An antibody Fv against a Streptomyces VOC family protein

The surface this antibody covers on its target, a VOC family protein from Streptomyces, combines an arginine-rich helix near the end of the chain with neighboring strands and loops that carry acidic and hydrophobic side chains. The structures are computed, and every change in binding described here is a prediction rather than a measurement.

Target sequence: MTILKTYARLWTDDLDHALPLLEQLTGEQPHLRLAFEKVGLAAIGDFLVIAGPAEERAKYGHASATVVVEDLDALQATLVAAEATITTPVTDGPTGRFLYARHADGAGVEYVEWNRQLVGRLIRA

Starting design: VH: EVQLQQSGPELVKPGASVKISCKASGYNFLASSMNWMKQSPEKSLEWIGEIIPAIEIVTDNQKFKAKATLTVDKSSSTAYMQLKSLTSEDSAVYYCARSRLEYWGQGTSVTVSS VL: DIVLTQSPASLAVSLGQRATISCRASESLELRPGARFQWYQQKPGQPPKVLIYATSNLASGVPARFSGSGSGTDFSLNIHPVEEDDIAMYFCQQENETTNTFGGGTKLEIK

Here is the predicted structure of the unmutated complex.
Amino acid sequence: MTILKTYARLWTDDLDHALPLLEQLTGEQPHLRLAFEKVGLAAIGDFLVIAGPAEERAKYGHASATVVVEDLDALQATLVAAEATITTPVTDGPTGRFLYARHADGAGVEYVEWNRQLVGRLIRA
Amino acid sequence: EVQLQQSGPELVKPGASVKISCKASGYNFLASSMNWMKQSPEKSLEWIGEIIPAIEIVTDNQKFKAKATLTVDKSSSTAYMQLKSLTSEDSAVYYCARSRLEYWGQGTSVTVSS
Amino acid sequence: DIVLTQSPASLAVSLGQRATISCRASESLELRPGARFQWYQQKPGQPPKVLIYATSNLASGVPARFSGSGSGTDFSLNIHPVEEDDIAMYFCQQENETTNTFGGGTKLEIK
């Protein structure tokens, strides 16, 4: 269940509008950028930018962070033992498997287990 | 239900190229990755590589880097593997398989003969 | 690359008895971040089917008479009781962040 990376989520109407400032602040280019369902996603530095029409991006507003973990099943067991609620069960996504949880204190978080080659390429490169 | 439908058998001459397709249905193609395996006539299995369709990142087994090219067509939910410069040692059954190798295509037989 | 060596290459077992298939990795999988170990069954004319993932977890729809265990370099698949439907080839497999390798296979027969 090792945490590999933590992203702060940001919401915007357009990735191209939001990215220039983040590129300046982080000194980096996005290491991931994709369209998925009805939103655009970009990972840059420690930010995950979620872009789209207000209605579409609002579906992602219940979680403030995206946390990449090595073992999602072990992490889910830890969350349940700590009385967190699993609000979205383990689901396949574009970079790996994910779930959403609400911690006992009310915090909403997406937990993601990336495909192994992405970890090797982007975390342990 | 998840299905991976591969293209049919190929009989080809040495030096030729072949392109094998793997059409996915029953799941969101962009919410998974696709692996390719070679199974030689004596049943040994080798991993060729993996492609993540949503971002089109490919990770290859070094042994196959010059032999195989992995691509996808997102609009048709189809993964492709092109094998080039074929020799008799490339004669095998080739499989596509989703993400964690939990769903496999039916296999595509490639026979290289002079 | 991590080489997986399966033993035995062929195994004949009476119905109702225990079959044990071993797989040895050339280096400890505990030393490779994110490494996972699996077992597959392949019947003639069919693609491989996953039986066990992450060492000991049964895949969906797999009977409880299959079990997996191991750590480090040594892994085992157990089938007890063996049934006629279990006649097949069995493969071990490991995946890590850079490589994916299979064992050479074990043919299970009923004697």

Binder residues are marked HC (heavy chain) or LC (light chain) and numbered sequentially along each chain; unmarked residues belong to the target. Each trial mutates the baseline, the best design so far.

1. What is the net effect on predicted binding of LC E97Y? A gain. The CDR-L3 glutamate forms a salt bridge with R124 but sits near the like charge of E70. Tyrosine hydrogen-bonds to E70 and still lies against R116, V119 and R124, so replacing a repulsion with a hydrogen bond probably outweighs the lost bridge. LC R36 also gains a salt bridge to D71, while LC P33 leaves R124. This becomes the baseline.

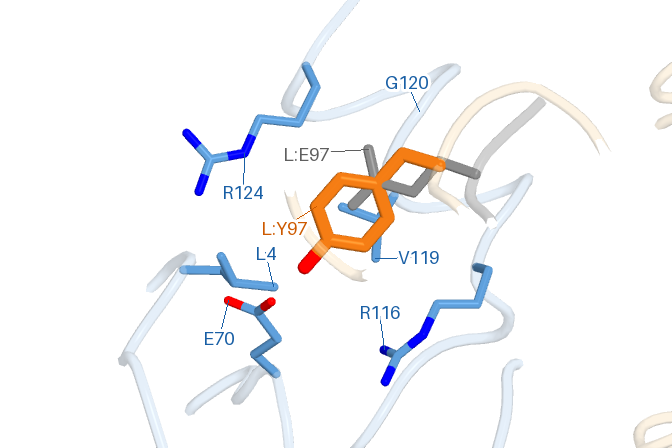
LC E97Y, with the old side chain in gray, the new one in orange, and target residues including E70, R116, V119 and R124 in blue. Here and below, any dashes link polar atoms that lie close in one sampled model; the discussion ignores those that don't recur across predictions.

2. True or false: HC A31T/A54Q/R100S strengthens predicted binding. False; it gets much weaker. In CDR-H3, serine gives up the arginine's salt bridge to D92 and its contact with R97. HC T31 keeps G93 but loses D92, while HC Q54 adds a hydrogen bond to the A35 backbone. Losing the grip on D92 is a plausible cause, though the mutations cannot be separated.

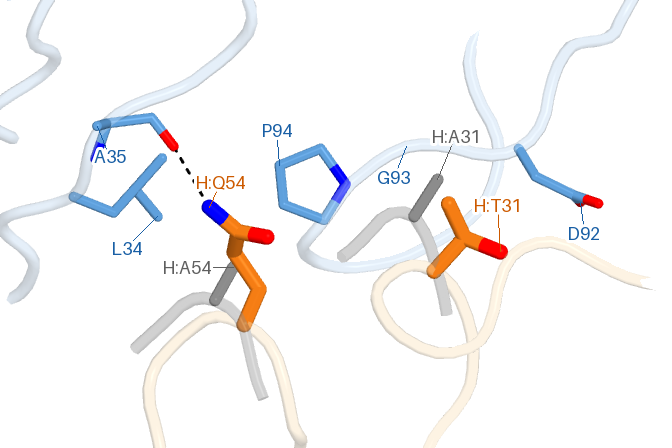
HC A31T and A54Q beside target L34, A35, D92, G93 and P94.

3. Quick check on HC A54V: predicted gain, loss, or wash? A large loss. The CDR-H2 alanine rests against P94, and with valine the complex can no longer be modelled reliably. The site may favor a small side chain, but there are no dependable new contacts to confirm that.

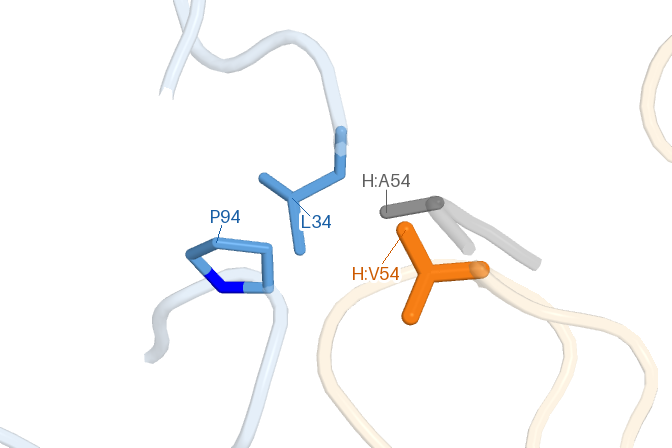
HC A54V beside target L34 and P94.

4. With LC R36H, would the binder be expected to hold the target more firmly? No, less firmly. This CDR-L1 arginine forms salt bridges with D71 and E113 and a hydrogen bond to the E70 backbone, despite lying near R97 and R116. Histidine makes no lasting contact. Shorter and mostly uncharged, it seems a poor partner for these acids.

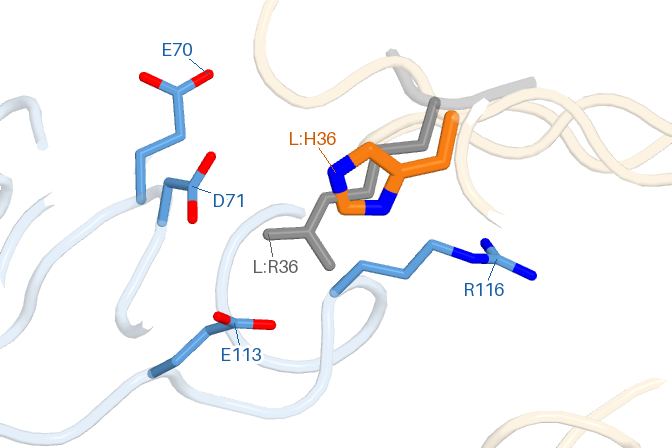
LC R36H among target E70, D71, E113 and R116.

5. Is LC R36Y/Y97V/N100H predicted to be a stronger binder, a weaker binder, or no different? A much weaker binder, with no reliable placement on the target. The trial removes both the arginine's salt bridges and the tyrosine's hydrogen bond to E70, whereas LC N100 only grazes Q117. The first two losses are the likelier causes.

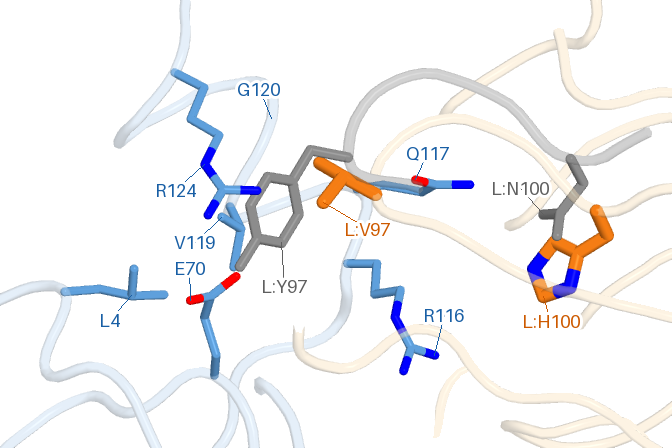
LC Y97V and N100H, with target E70, R116, Q117, V119 and R124.

6. What does HC A31N with LC T98K do to predicted binding overall? It improves it. In CDR-H1, asparagine lies against D92 and G93, as alanine does. In CDR-L3, threonine only brushes Q117, while the longer lysine also reaches lightly to R124 and A125. Such small differences do not explain the gain or show which mutation supplies it. Both join the baseline.

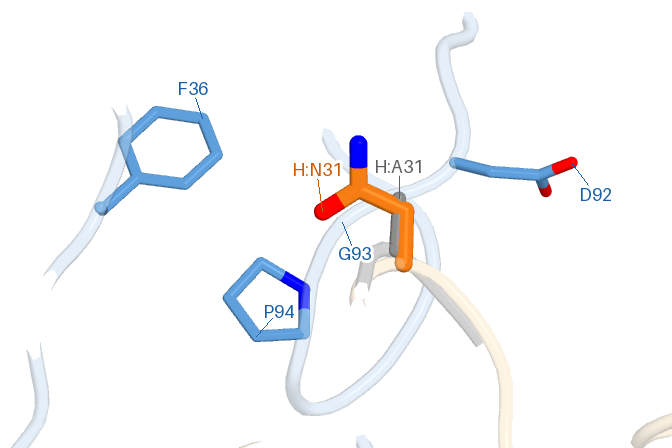
HC A31N beside target F36, D92, G93 and P94.

7. True or false: HC I55R with LC Y97L improves modelled binding. False; it weakens sharply, and the binder's position becomes uncertain. Arginine puts a charge where the CDR-H2 isoleucine meets hydrophobic L34, and leucine lacks the hydroxyl that tyrosine offers E70. Either could be costly.

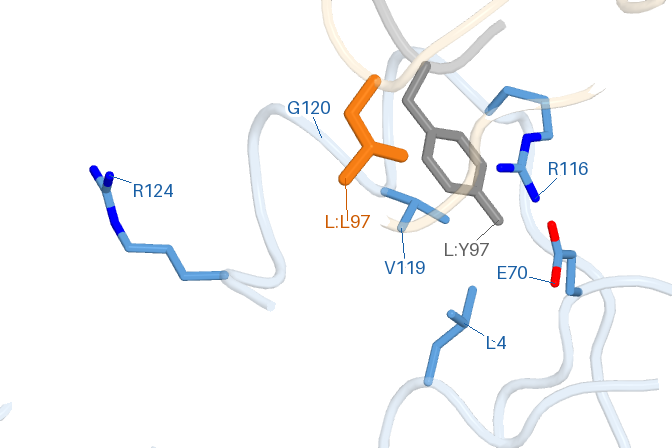
LC Y97L among target E70, R116, V119 and R124.

8. Gain, loss, or wash in the prediction for HC N31A with LC F37M/K98E? Loss. Alanine keeps G93 but here misses D92, and glutamate only skims Q117, without the lysine's reach to R124 and A125. Neither side chain at LC 37 has a stable target contact, so any effect there is probably indirect. No one mutation can be blamed.

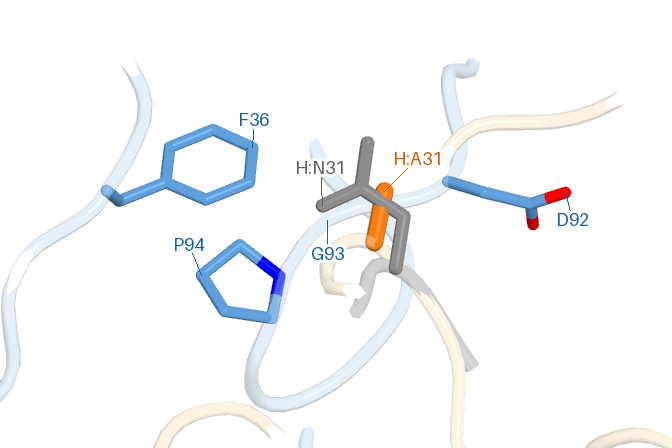
HC N31A beside target F36, D92, G93 and P94.

9. Would HC L30P/R100Y with LC Y97K give a firmer predicted hold? No, a far weaker one, and no trustworthy complex emerges. The trial removes the HC R100 salt bridge to D92 and swaps the LC Y97 ring for a positive charge near R116 and R124. HC L30 has only slight contact with G93 and P94, but proline could distort its loop. Any of these may contribute.

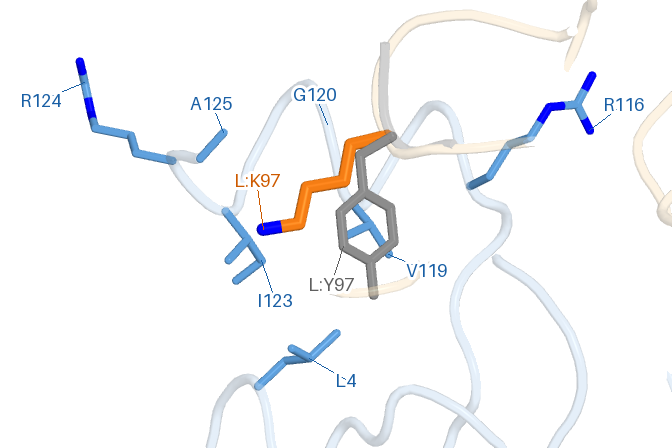
LC Y97K, with target R116, V119, G120 and R124.

10. Where does HC N31T/T59N fall in the prediction: stronger, weaker, or unchanged? Weaker. HC T31 still meets D92 and G93, HC N59 in CDR-H2 still meets Q117, and HC I55 even adds a contact with L118. The contacts leave this loss unexplained.

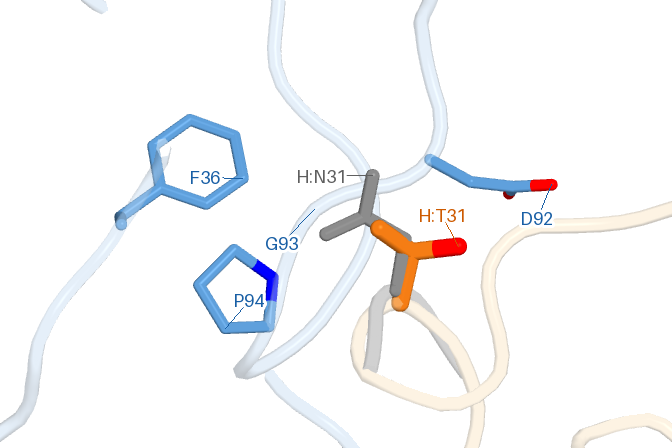
HC N31T beside target F36, D92, G93 and P94.

11. What is the net predicted effect of HC A54Y with LC P33H/R36H? A large loss. Tyrosine spreads over L34, A35 and P94 and hydrogen-bonds to the A35 backbone, yet HC R100 leaves D92 and R97 for E113. LC H36 hydrogen-bonds to R116 but lacks the arginine's bridges to D71 and E113, and LC H33 loses the proline's faint touch on E70. The new contacts apparently cannot make up for the disrupted charge pairs.

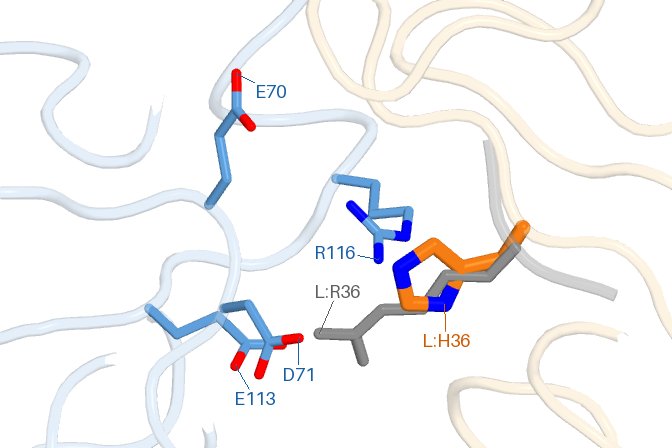
LC R36H among target E70, D71, E113 and R116.

12. True or false: HC I55L tightens predicted binding. False; it is essentially unchanged. Isoleucine contacts L34, while leucine reaches L32 and L118 as well, and LC R36 loses its bridge to D71. This hydrophobic patch seems to accept either side chain. The baseline keeps isoleucine.

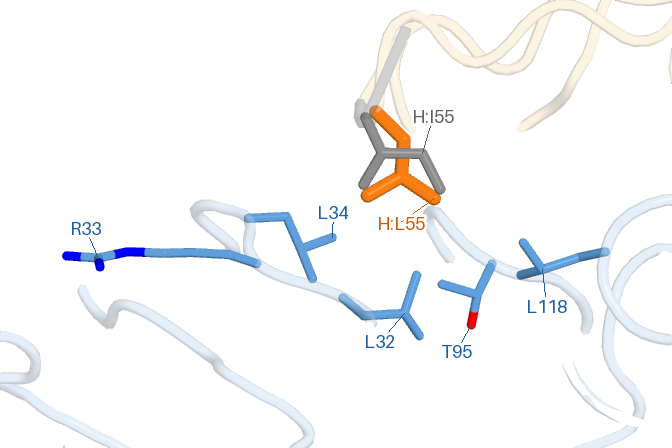
HC I55L beside target L32, L34 and L118.

13. A quick call on HC P53I with LC P33D/N96D: computed gain, loss, or wash? Gain. In CDR-L1, aspartate forms a salt bridge with R124, though it lies near the like-charged E70. LC D96 only brushes R116 and Q117, losing the backbone hydrogen bond that LC N96 makes to Q117, and LC G34 loses its own to E70. HC 53 has no stable target contact either way. Added negative charge may suit the arginine-rich helix, but no mutation is tested alone. All three enter the baseline.

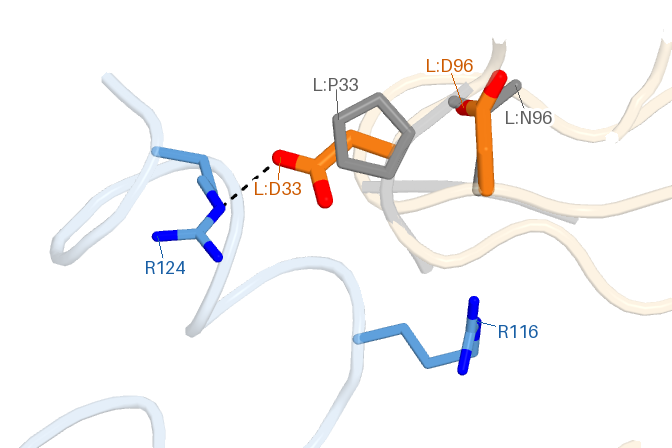
LC P33D and N96D near target R116 and R124.

14. Would the binder be predicted to hold on more tightly with HC I52L and LC G34Y/Y97R? No, less tightly. Leucine keeps the isoleucine's contacts with N115 and L118. LC Y34 lies against E70, R116 and V119 but loses the glycine's backbone hydrogen bond to R116. LC R97 touches only V119 and G120, giving up the tyrosine's bond to E70. HC S33 and LC R36 also lose hydrogen bonds, so a thinner polar network may be responsible.

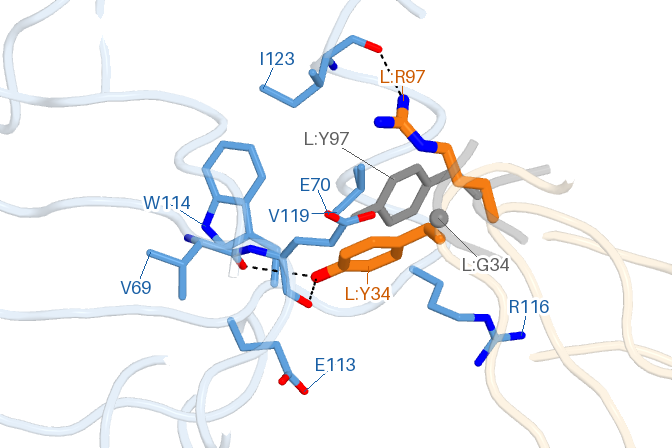
LC Y97R and G34Y, with target E70, E113, R116 and V119.

15. Stronger, weaker, or no change: what is predicted for HC I53V/I55L with LC D33P? No appreciable change. HC 53 stays off the target, and HC L55 again reaches L32, L34 and L118. Proline gives up the R124 salt bridge but removes the repulsion with E70, and LC G34 regains its bond to E70. These effects may cancel, which cautions against crediting that bridge alone for the gain in trial 13. The baseline stays.

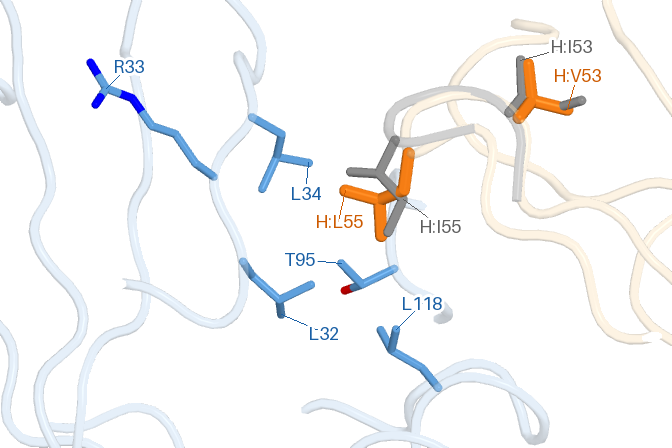
HC I55L and I53V, with target L32, L34 and L118.

16. On balance, how does HC S33F/I52Y/A54M affect predicted binding? It weakens it greatly, and the binder sits differently on the target. Phenylalanine trades the serine's hydrogen bond to N115 for contacts with Q117, L118 and R121. HC Y52 still meets N115 and L118, and HC M54 still meets P94. Together, the larger side chains probably crowd out the previous fit.

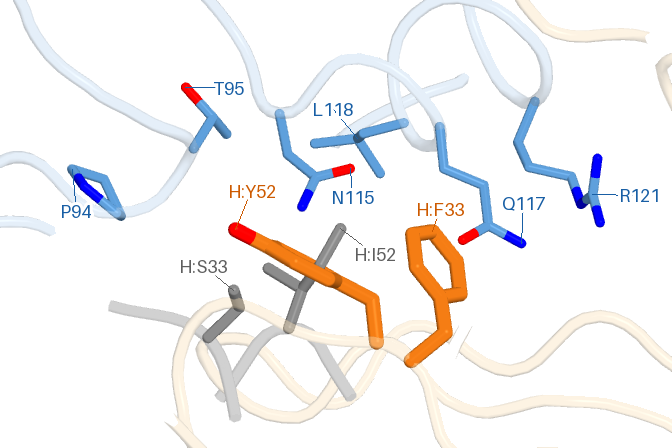
HC I52Y and S33F, with target N115, Q117, L118 and R121.

The best design overall comes from trial 13. It carries HC A31N/P53I and LC P33D/N96D/E97Y/T98K, and is predicted to bind far better than the start, with a confidently modelled interface.

Final design: VH: EVQLQQSGPELVKPGASVKISCKASGYNFLNSSMNWMKQSPEKSLEWIGEIIIAIEIVTDNQKFKAKATLTVDKSSSTAYMQLKSLTSEDSAVYYCARSRLEYWGQGTSVTVSS VL: DIVLTQSPASLAVSLGQRATISCRASESLELRDGARFQWYQQKPGQPPKVLIYATSNLASGVPARFSGSGSGTDFSLNIHPVEEDDIAMYFCQQEDYKTNTFGGGTKLEIK

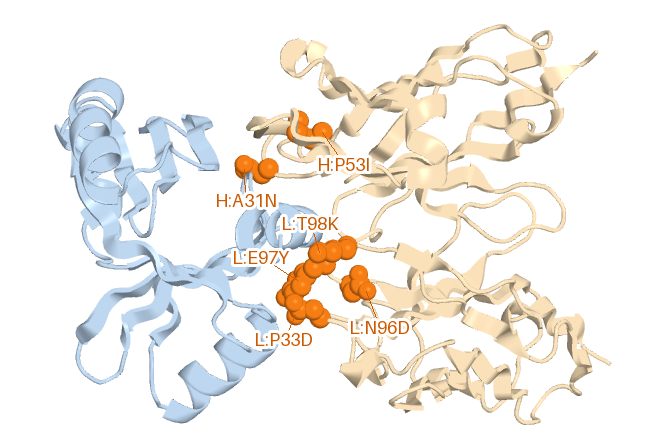
The whole final complex, with the target in pale blue, the binder in pale orange, and side chains that differ from the start as orange spheres.

What, then, does this target want? On the light chain, the predictions favor tyrosine at LC 97, with its ring against R116, V119 and R124 and its hydroxyl available to E70. They also favor arginine at LC 36, reaching E113 and the E70 backbone. These preferences have the most direct support, since each comes from a single mutation. LC E95 and D33 pair with R116 and R124, though the aspartate appears replaceable, and LC K98 hydrogen-bonds to the R124 backbone in the final model.

On the heavy chain, the favored design pairs arginines at HC 98 and 100 with D92, rests HC N31 against D92 and G93, and offers N115 polar partners in HC S33 and E50. HC W47 and T59 flank Q117, HC I52 meets L118, and HC I57 meets R121. The predictions favor a small alanine at HC 54 against P94, and either isoleucine or leucine at HC 55 against L34.

They argue against enlarging HC 54, crowding HC 33 and 52, putting a charge at HC 55, or replacing HC R100, LC R36 or LC Y97, although much of that evidence comes from combined mutations. Extra contacts alone are a poor guide here, as several variants add them without improving predicted binding.